Substitutions in a minibinder designed against a bacterial DNA-binding protein

The target was a bacterial DNA-binding protein, or possibly one domain of it. The binding site lay mainly on its β-strands and neighboring loops.

Target sequence: MDFGNFGTVSFTKQAKAAPFVDFLSQGKLMATKCKKCGNKYFPPRMDCASCRTSDMEWFEIKSKGKLLTFTQVQYGPLGFEADVPYVLGIVQFPEGVSVLSRVSKKIPFEEIKVGMELGVIPIKLSEEKFSYEFVK

Starting 72-residue minibinder: GKRLLLPFPLPGPGKQKQKFYNQYEDGPIPVEIEREDDTIIVRVFRPGKPPETLRVPASDFPGIQMVEVDLN

Modelled complex:
């Protein structure tokens, strides 16, 4: 599973975290929480980094969160030049996790401001690839 | 000083350029990011100040595409 090696995070159904991708295909963005210590993880982890337990609970990110920081990428890595310019943001959600992803291109750049409320929705890139993005 | 989270894509070959927006500074901060071997180099260009260079091991980013930068 590859959660974050570029500005558009994508997942396939054959990935080791199949429940996460299954949830994405159902329109749900899910995170995990350690049942022992309560630590929360996004991208979801199937083991706790502190407790080492595999006893993890899934929960959905449903709320709007706050955009903490963002950057407009003007030149991307080789192979992503066609996507520029685009916006990456970090949104902190009341459910207790922060998420890094693209801000939807449907939001005019001049409307994007630190502190604004954004939701996060799954998106389908192809029959086998899913992602998510921030929306109003 | 305060530390800020800078989101960025994982670096591939070549230089990446960004305009960074954060809660403490007015206007965009130009940022350049490149990778030299297993080191990620982040240059922050604040107006009226010398460029700040951060060197971070690439191994720090397998699941995180953020780096803390100092607010000076």
């Amino acid at each position: 599973m590859d959660f974050g090696n570029f500005g558009t995070v994508s997942f396939t159904k054959q990935a080791k975290a199949a429940p996460f991708v299954d949830f994405l295909s159902q329109g749900k963005l899910m995170a995990t929480k350690c049942k022992k210590c309560g630590n929360k993880y996004f991208p979801p982890r199937m083991d706790c980094a502190s407790c080492r337990t595999s006893d993890m609970e899934w929960f959905e990110i449903k709320s709007k969160g706050k955009l903490l920081t963002f950057t407009q990428v003007q030149y991307g890595p080789l192979g992503f030049e066609a996507d520029v310019p685009y916006v990456l943001g970090i949104v902190q959600f009341p459910e207790g996790v922060s998420v890094l992803s693209r801000v939807s291109k449907k939001i005019p750049f001049e409307e994007i401001k630190v502190g604004m409320e954004l939701g996060v929705i799954p998106i389908k890139l192809s029959e086998e690839k899913f992602s998510y993005e921030f929306v109003k | 000083g305060k530390r800020l989270l800078l989101p960025f894509p994982l670096p591939g070959p070549g230089k990446q350029k960004q305009k960074f927006y954060n809660q403490y500074e007015d206007g965009p901060i130009p940022v350049e990011i490149e990778r030299e071997d297993d080191t990620i180099i982040v240059r922050v260009f604040r107006p009226g100040k010398p460029p700040e260079t951060l060197r971070v091991p690439a191994s720090d980013f397998p699941g995180i595409q953020m780096v803390e930068v100092d607010l000076n």

All structures and effects reported here were computed, and none was measured. Each design was built on and compared with the best one so far, called the reference.

In the starting model, the binder's second strand paired with the target's backbone at Phe70, Gln72 and Gln74. Binder Leu5, Pro7, Pro9, Gln65 and Met66 lay against a hydrophobic patch that included target Leu88, Ile90 and Leu100.

With K19E/N22S in place, predicted binding rose. Binder Glu19 kept the backbone hydrogen bond to target Thr71 but lost the pairing with Gln72 and the packing on Gln74, while position 22 remained peripheral. The binder shifted, bringing its Ile64 onto target Leu88 and Leu100, and its Met66 onto Leu100 in place of Gln65. This added hydrophobic packing may have outweighed the losses. The design became the reference.

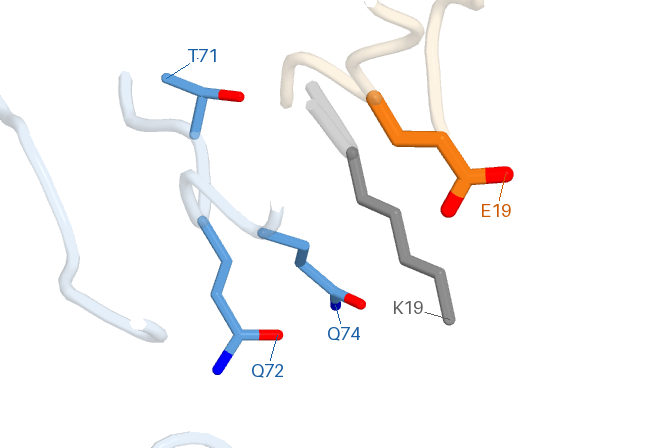
K19E near target Thr71, Gln72 and Gln74, with the old side chain in gray, the new one in orange and target residues in blue. Here and below, any dashes link polar atoms that lie close in one sampled model; only those that persist from model to model count as bonds in the text.

Y24A/T53V improved predicted affinity for the target. Neither position, one in a binder loop and one in its fifth strand, made steady contact with the target before or after, so the contacts did not explain the gain. Both substitutions were carried forward.

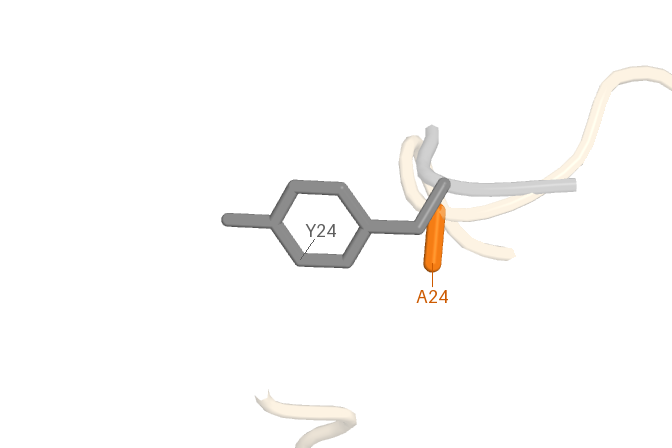
Y24A, with no target residue close enough to be drawn.

L5T/V56R/D60E was modeled next and appeared to enhance binding greatly. Binder Thr5, in the first strand, still packed on target Ile90 but lacked the backbone hydrogen bond from Leu5 to target Thr69. Positions 56 and 60 made no steady contact. Binder Tyr21 left target Phe109, while binder Pro9 gained packing and Leu10 a backbone hydrogen bond at target Tyr75. Closer engagement of that target loop may have helped, although no single substitution could be credited. This design became the reference.

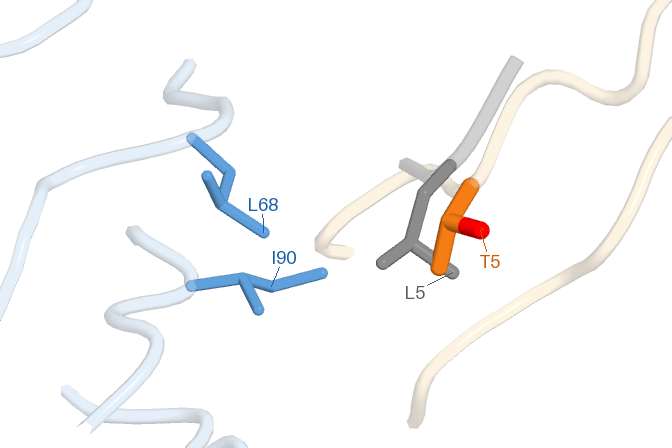
L5T beside target Leu68 and Ile90.

The binder bearing G12W/Q18V was predicted to fall far short of the reference. In the binder's loop, Trp12 packed on target Phe6, Tyr75, Gly76 and Pro77, where glycine had only grazed Tyr75. However, binder Pro9, Leu10 and Gln16 lost their contacts with that tyrosine. In the second strand, Val18 could not reproduce the hydrogen bonds from Gln18 to target Thr71 and the Gln72 backbone. The new aromatic packing apparently did not compensate.

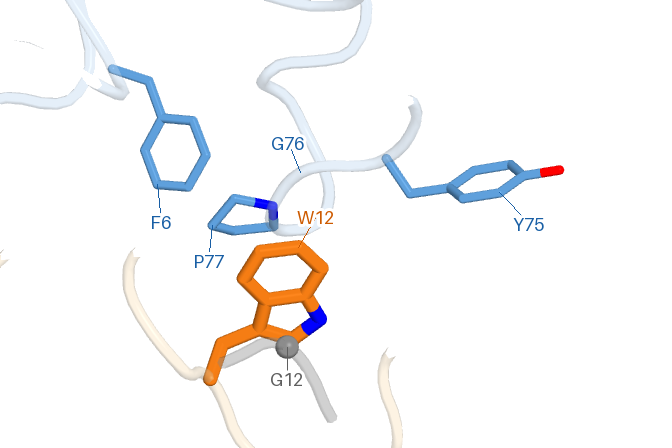
G12W among target Phe6, Tyr75, Gly76 and Pro77.

When the binder carried E19K/I64L, its predicted affinity fell sharply. Binder Ile64, in a loop, had packed on target Gly7, Val9, Leu88 and Leu100, whereas leucine reached only Leu100, suggesting that shape mattered as well as hydrophobicity. The pose also shifted, the restored Lys19 lacked the backbone bond to target Thr71, and binder Gln18 lost its bond to target Gln72.

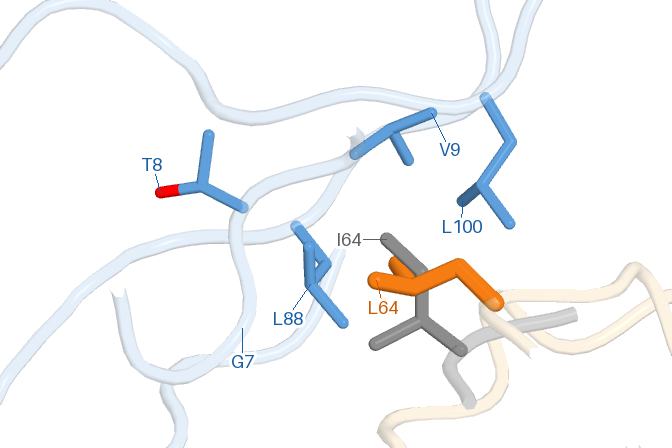
I64L near target Gly7, Thr8, Val9, Leu88 and Leu100.

Y21N/S22D was also examined, and it strongly impaired modeled binding. Binder Asn21 kept the backbone pairing and packing with target Phe70 and added a backbone hydrogen bond to Thr69. Asp22 remained as peripheral as serine, and binder Pro9 came off target Tyr75. These modest changes did not fully explain the loss, though a small polar side chain may have covered Phe70 less well than an aromatic ring.

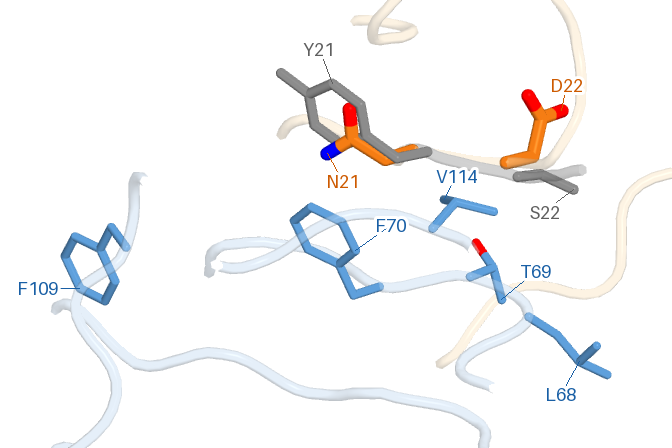
Y21N/S22D near target Leu68, Thr69, Phe70, Phe109 and Val114.

With Q18Y/Q65L in place, predicted binding dropped steeply. Binder Tyr18 packed on target Val73 and Tyr75 instead of hydrogen bonding to Thr71 and Gln72, and Leu65 lost the glutamine's slight contact with target Leu100. Binder Lys17 gained a backbone bond to target Tyr75, but binder Pro7 moved from target Phe70, Leu88 and Gly89 to Leu100. As with valine, the result suggested that packing at position 18 was a poor exchange for the glutamine's hydrogen bonds.

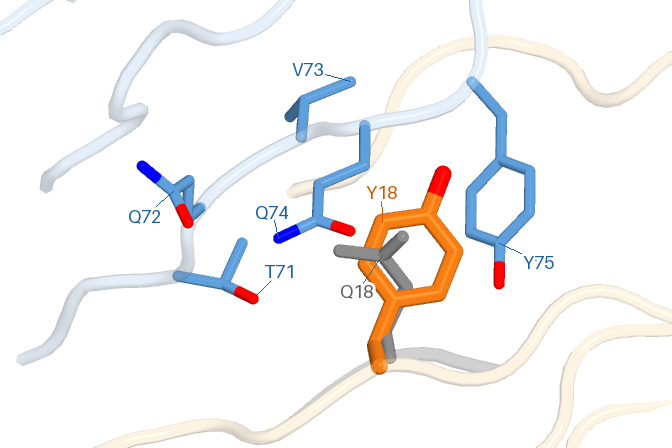
Q18Y alongside the target segment from Thr71 to Tyr75.

Q16F/M66E weakened predicted affinity. Binder Phe16 packed on target Tyr75, as glutamine had. In the sixth strand, Glu66 retained target Ile90 and Leu100 but lost the methionine's contacts with Ser98 and Val99, and a carboxylate was probably ill suited to this largely nonpolar surface. Binder Pro7 also left target Phe70 and Gly89 for Leu100, and the backbone bond to target Tyr75 passed from binder Leu10 to Pro9.

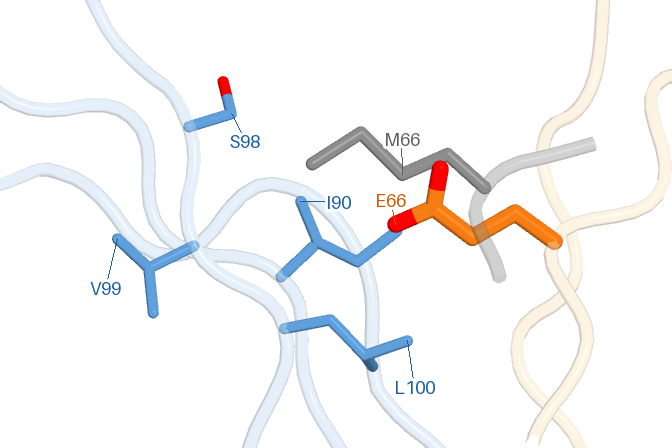
M66E against target Ile90, Ser98, Val99 and Leu100.

Modeling of Y21T/Q23W indicated greatly impaired binding. The strand pairing slid along the target: binder position 21 moved from target Phe70 to Gln72, and position 23 from Leu68 to Phe70. Trp23 packed on target Phe70 and Phe109, perhaps taking over the tyrosine's aromatic role. In the shifted pose, binder Pro9, Leu10 and Gln16 all lost contact with target Tyr75.

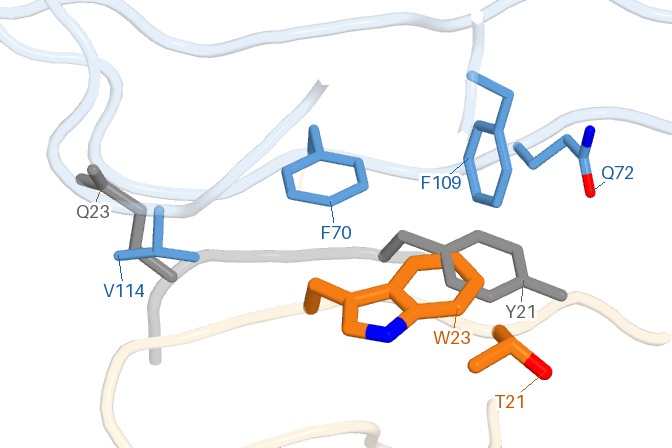
Y21T/Q23W near target Phe70, Gln72, Phe109 and Val114, with the old binder laid onto the new pose.

The design bearing T5R/Q65N/M66G far underperformed the reference in the prediction and yielded no reliable complex. Binder Thr5 and Met66 had both packed on target Ile90, while Gln65 had only brushed Leu100. Adding a charge and removing the methionine side chain plausibly disrupted packing on this hydrophobic patch.

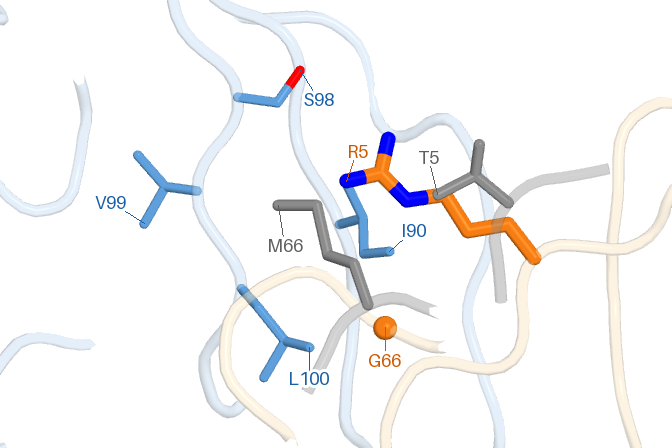
T5R and M66G near target Ile90, Ser98, Val99 and Leu100.

When the binder carried F8K/L10R/P11D, expected affinity fell sharply, and its placement became uncertain. Binder Leu10 had supplied a backbone bond to target Tyr75, whereas Phe8 and Pro11 had only lightly touched target Leu88 and Tyr75, respectively. Replacing these nonpolar residues with charged ones may have unsettled the binder's first strand and loop.

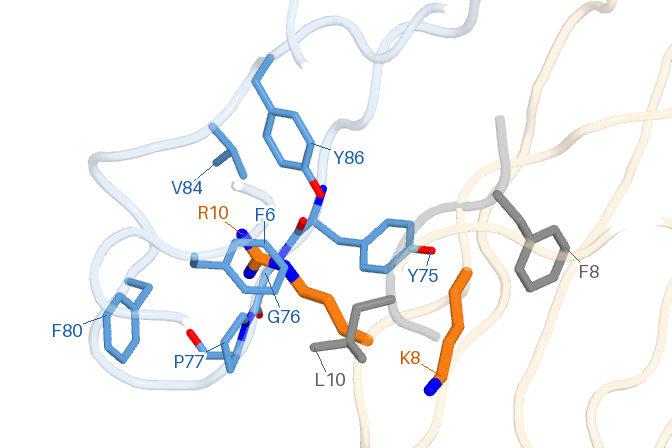
F8K and L10R, laid onto the earlier pose, near target residues including Phe6, Tyr75, Phe80 and Tyr86.

P11F/Q16S/G63Q, in turn, severely impaired predicted binding and left no dependable pose. Binder Gln16 had packed on target Tyr75, while Pro11 and Gly63 had been marginal, near target Tyr75 and Phe3. Since proline restricts the backbone and glycine permits unusual turns, altered loop geometry was a possible cause.

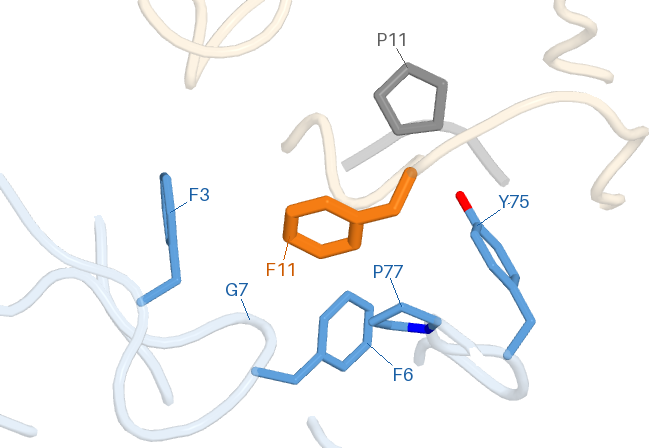
P11F, laid onto the earlier pose, near target Phe3, Phe6, Gly7, Tyr75 and Pro77.

With Q16M/E19F/Y21A in place, computed binding fell substantially. The pose shifted, and binder Phe19 and Lys17 paired with target Gln72 and Gln74, much as in the starting design. Binder Ala21 still touched target Phe70 but no longer paired with its backbone, and Met16 left target Tyr75 for Phe6 and Val73. Binder Pro9 lost target Val73 and Tyr75. Pairing farther along the strand apparently did not offset these losses.

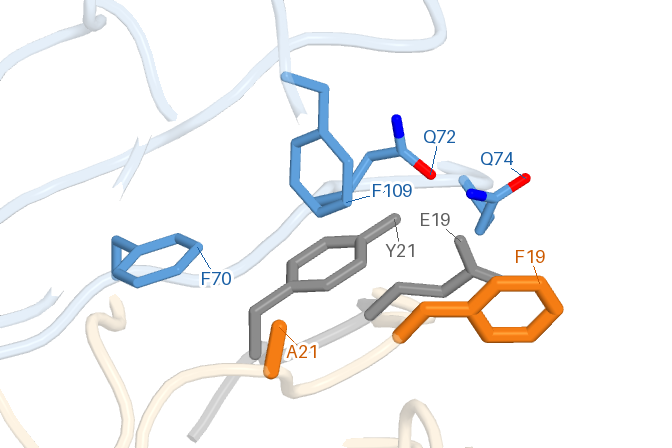
E19F and Y21A near target Phe70, Gln72, Gln74 and Phe109, with the old binder laid onto the new pose.

P7E/P9F greatly weakened predicted affinity. Binder Pro7 had nestled among target Thr69, Phe70, Leu88, Gly89 and Ile90, a site that seemed suited to a compact nonpolar ring. In the shifted pose, glutamate reached only target Gly7 and Leu88, and binder Phe9 packed on target Phe6 rather than Val73 and Tyr75. Binder Tyr21 regained target Phe109, but binder Leu10, Ile64 and Met66 lost target Tyr75, Leu88 and Ile90, respectively.

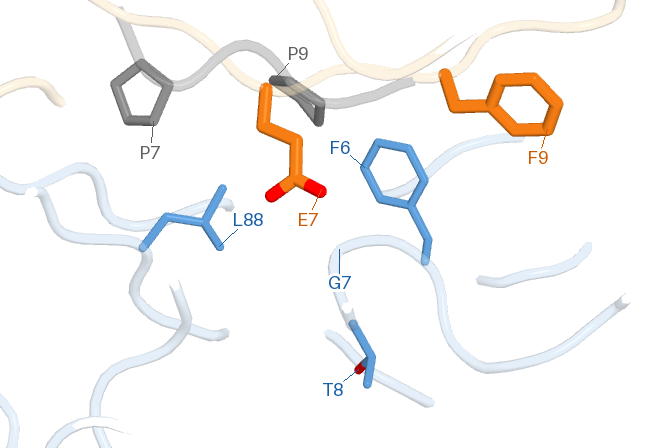
P7E/P9F near target Phe6, Gly7, Thr8 and Leu88, with the old binder laid onto the new pose.

L6Q/S22M was modeled and appeared to impair binding severely, with no trustworthy pose. Binder Leu6 had only grazed target Ile90, and Ser22 had only grazed target Leu68, Thr69 and Val114, so lost contacts did not account for the result. An effect on the binder's own fold was possible.

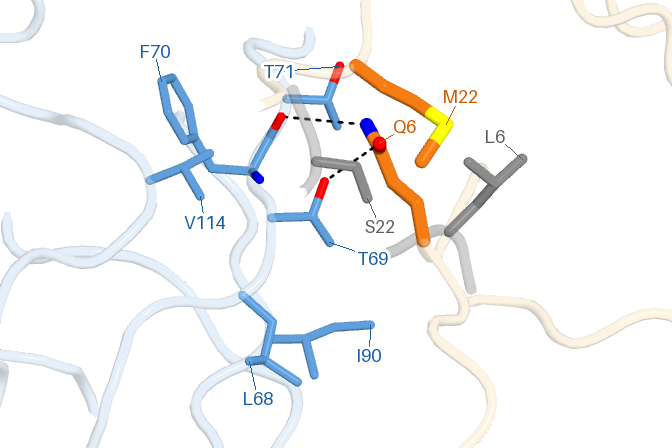
L6Q/S22M near target Leu68, Thr69, Phe70, Thr71, Ile90 and Val114.

The binder bearing P9A/L10N/Y21K was predicted to perform far below the reference and could not be placed with confidence. The substitutions affected both the binder loop lying on target Val73 and Tyr75 and the strand residue paired with target Phe70. Weakening both regions at once may have destabilized the interface.

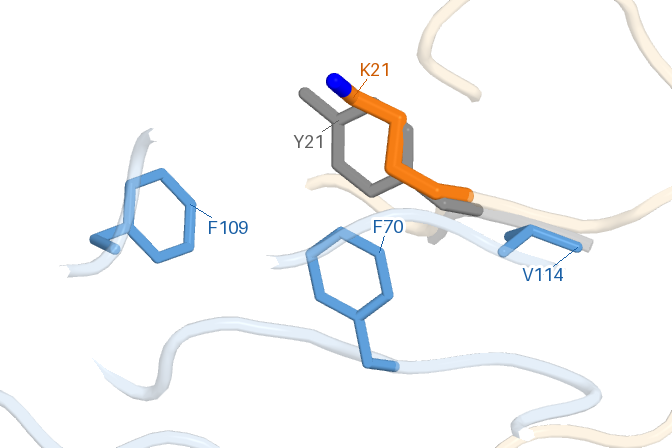
Y21K near target Phe70, Phe109 and Val114.

When the binder carried L10M/Q16E, its predicted affinity held about steady. Binder Met10 preserved the backbone bond to target Tyr75 and added packing on Phe6, while Glu16 packed on Tyr75 as glutamine had. Both replacements were similar in size to the originals, which may explain the tolerance. The reference was retained.

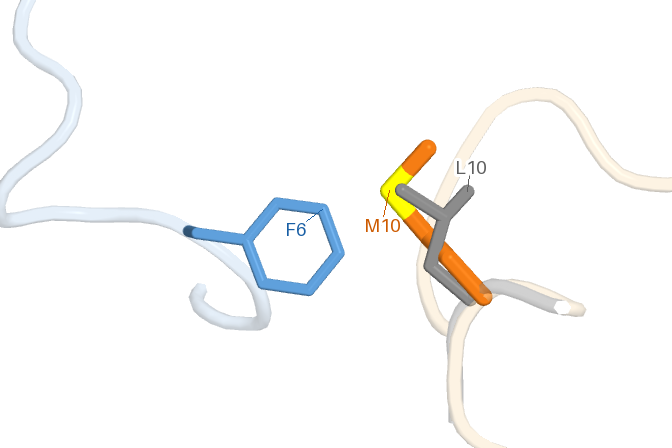
L10M beside target Phe6.

L10E/P11N was examined as well, and it strongly impaired modeled binding. Binder Glu10 kept the backbone bond to target Tyr75 and added a hydrogen bond to the backbone of target Phe6, while Asn11 lost the proline's light contact with Tyr75. The contacts did not explain so large a drop. A charge near these aromatic residues or a more flexible loop may have been responsible.

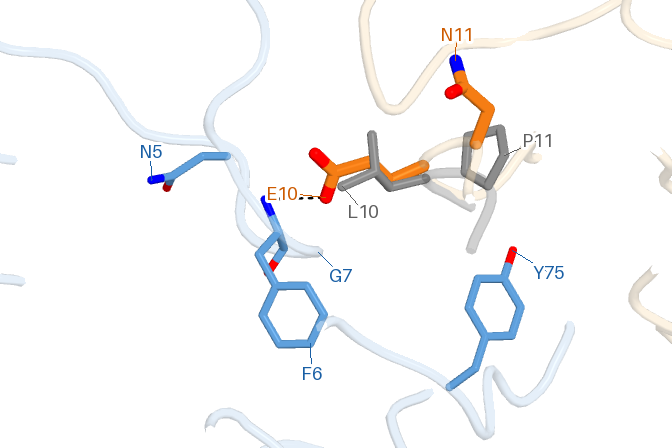
L10E/P11N near target Asn5, Phe6, Gly7 and Tyr75.

With L6Q/E19L/M66K in place, predicted binding fell steeply, and no reliable pose emerged. Binder Leu6 had been peripheral, and Glu19 had bonded to target Thr71 through the backbone. Lysine put a charge where binder Met66 had packed on target Ile90, Ser98, Val99 and Leu100. That mismatch was a plausible cause, although L6Q had also accompanied an earlier loss of pose.

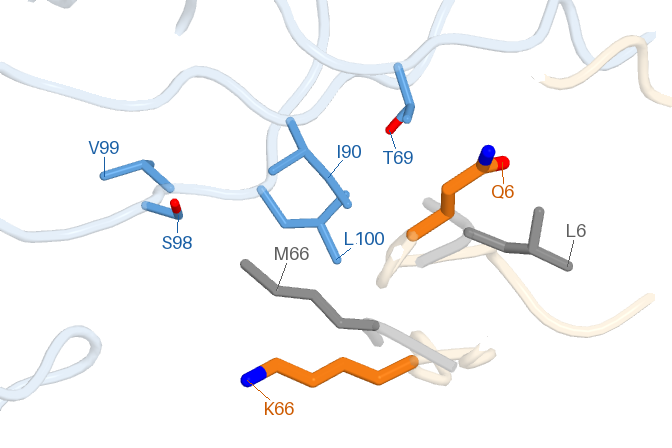
L6Q and M66K, laid onto the earlier pose, near target Thr69, Ile90, Ser98, Val99 and Leu100.

The best design overall was the third, which had accumulated L5T/K19E/N22S/Y24A/T53V/V56R/D60E. It was predicted to bind far better than the starting design, and its interface was modeled with confidence.

Final sequence: GKRLTLPFPLPGPGKQKQEFYSQAEDGPIPVEIEREDDTIIVRVFRPGKPPEVLRRPASEFPGIQMVEVDLN

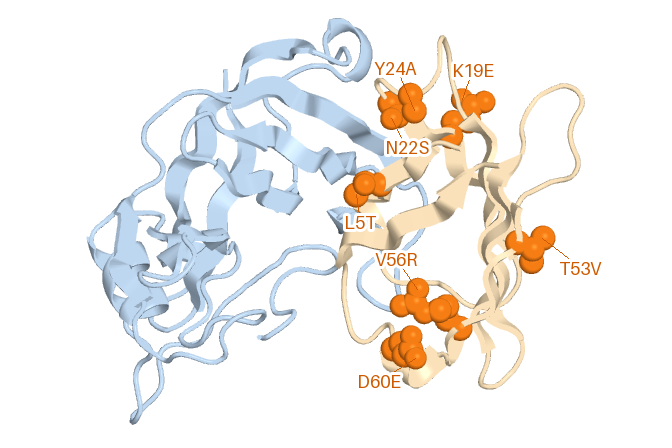
The final complex, with the target in pale blue, the binder in pale orange and side chains that differ from the start as orange spheres.

Because substitutions were always tested in groups, preferences at individual positions remained inferences. The predictions favored a binder strand running along target Leu68 to Gln72, held by backbone hydrogen bonds from binder Glu19, Tyr21 and Gln23. Within it, they favored a hydrogen-bonding glutamine at position 18, facing target Thr71 and Gln72, and an aromatic residue at position 21, against target Phe70. The target's hydrophobic patch at Leu88, Ile90 and Leu100 was best served by a compact proline at binder position 7, a branched isoleucine at 64 and a long nonpolar methionine at 66, with threonine accommodated at 5.

Around target Tyr75, the predictions favored keeping binder Pro9 and Pro11, with leucine or methionine at position 10 and glutamine or glutamate at 16. They disfavored charges facing the hydrophobic patch, replacement of the binder's prolines or Leu6, and bulky additions that gained local packing while displacing the strand pairing or the contacts with target Tyr75.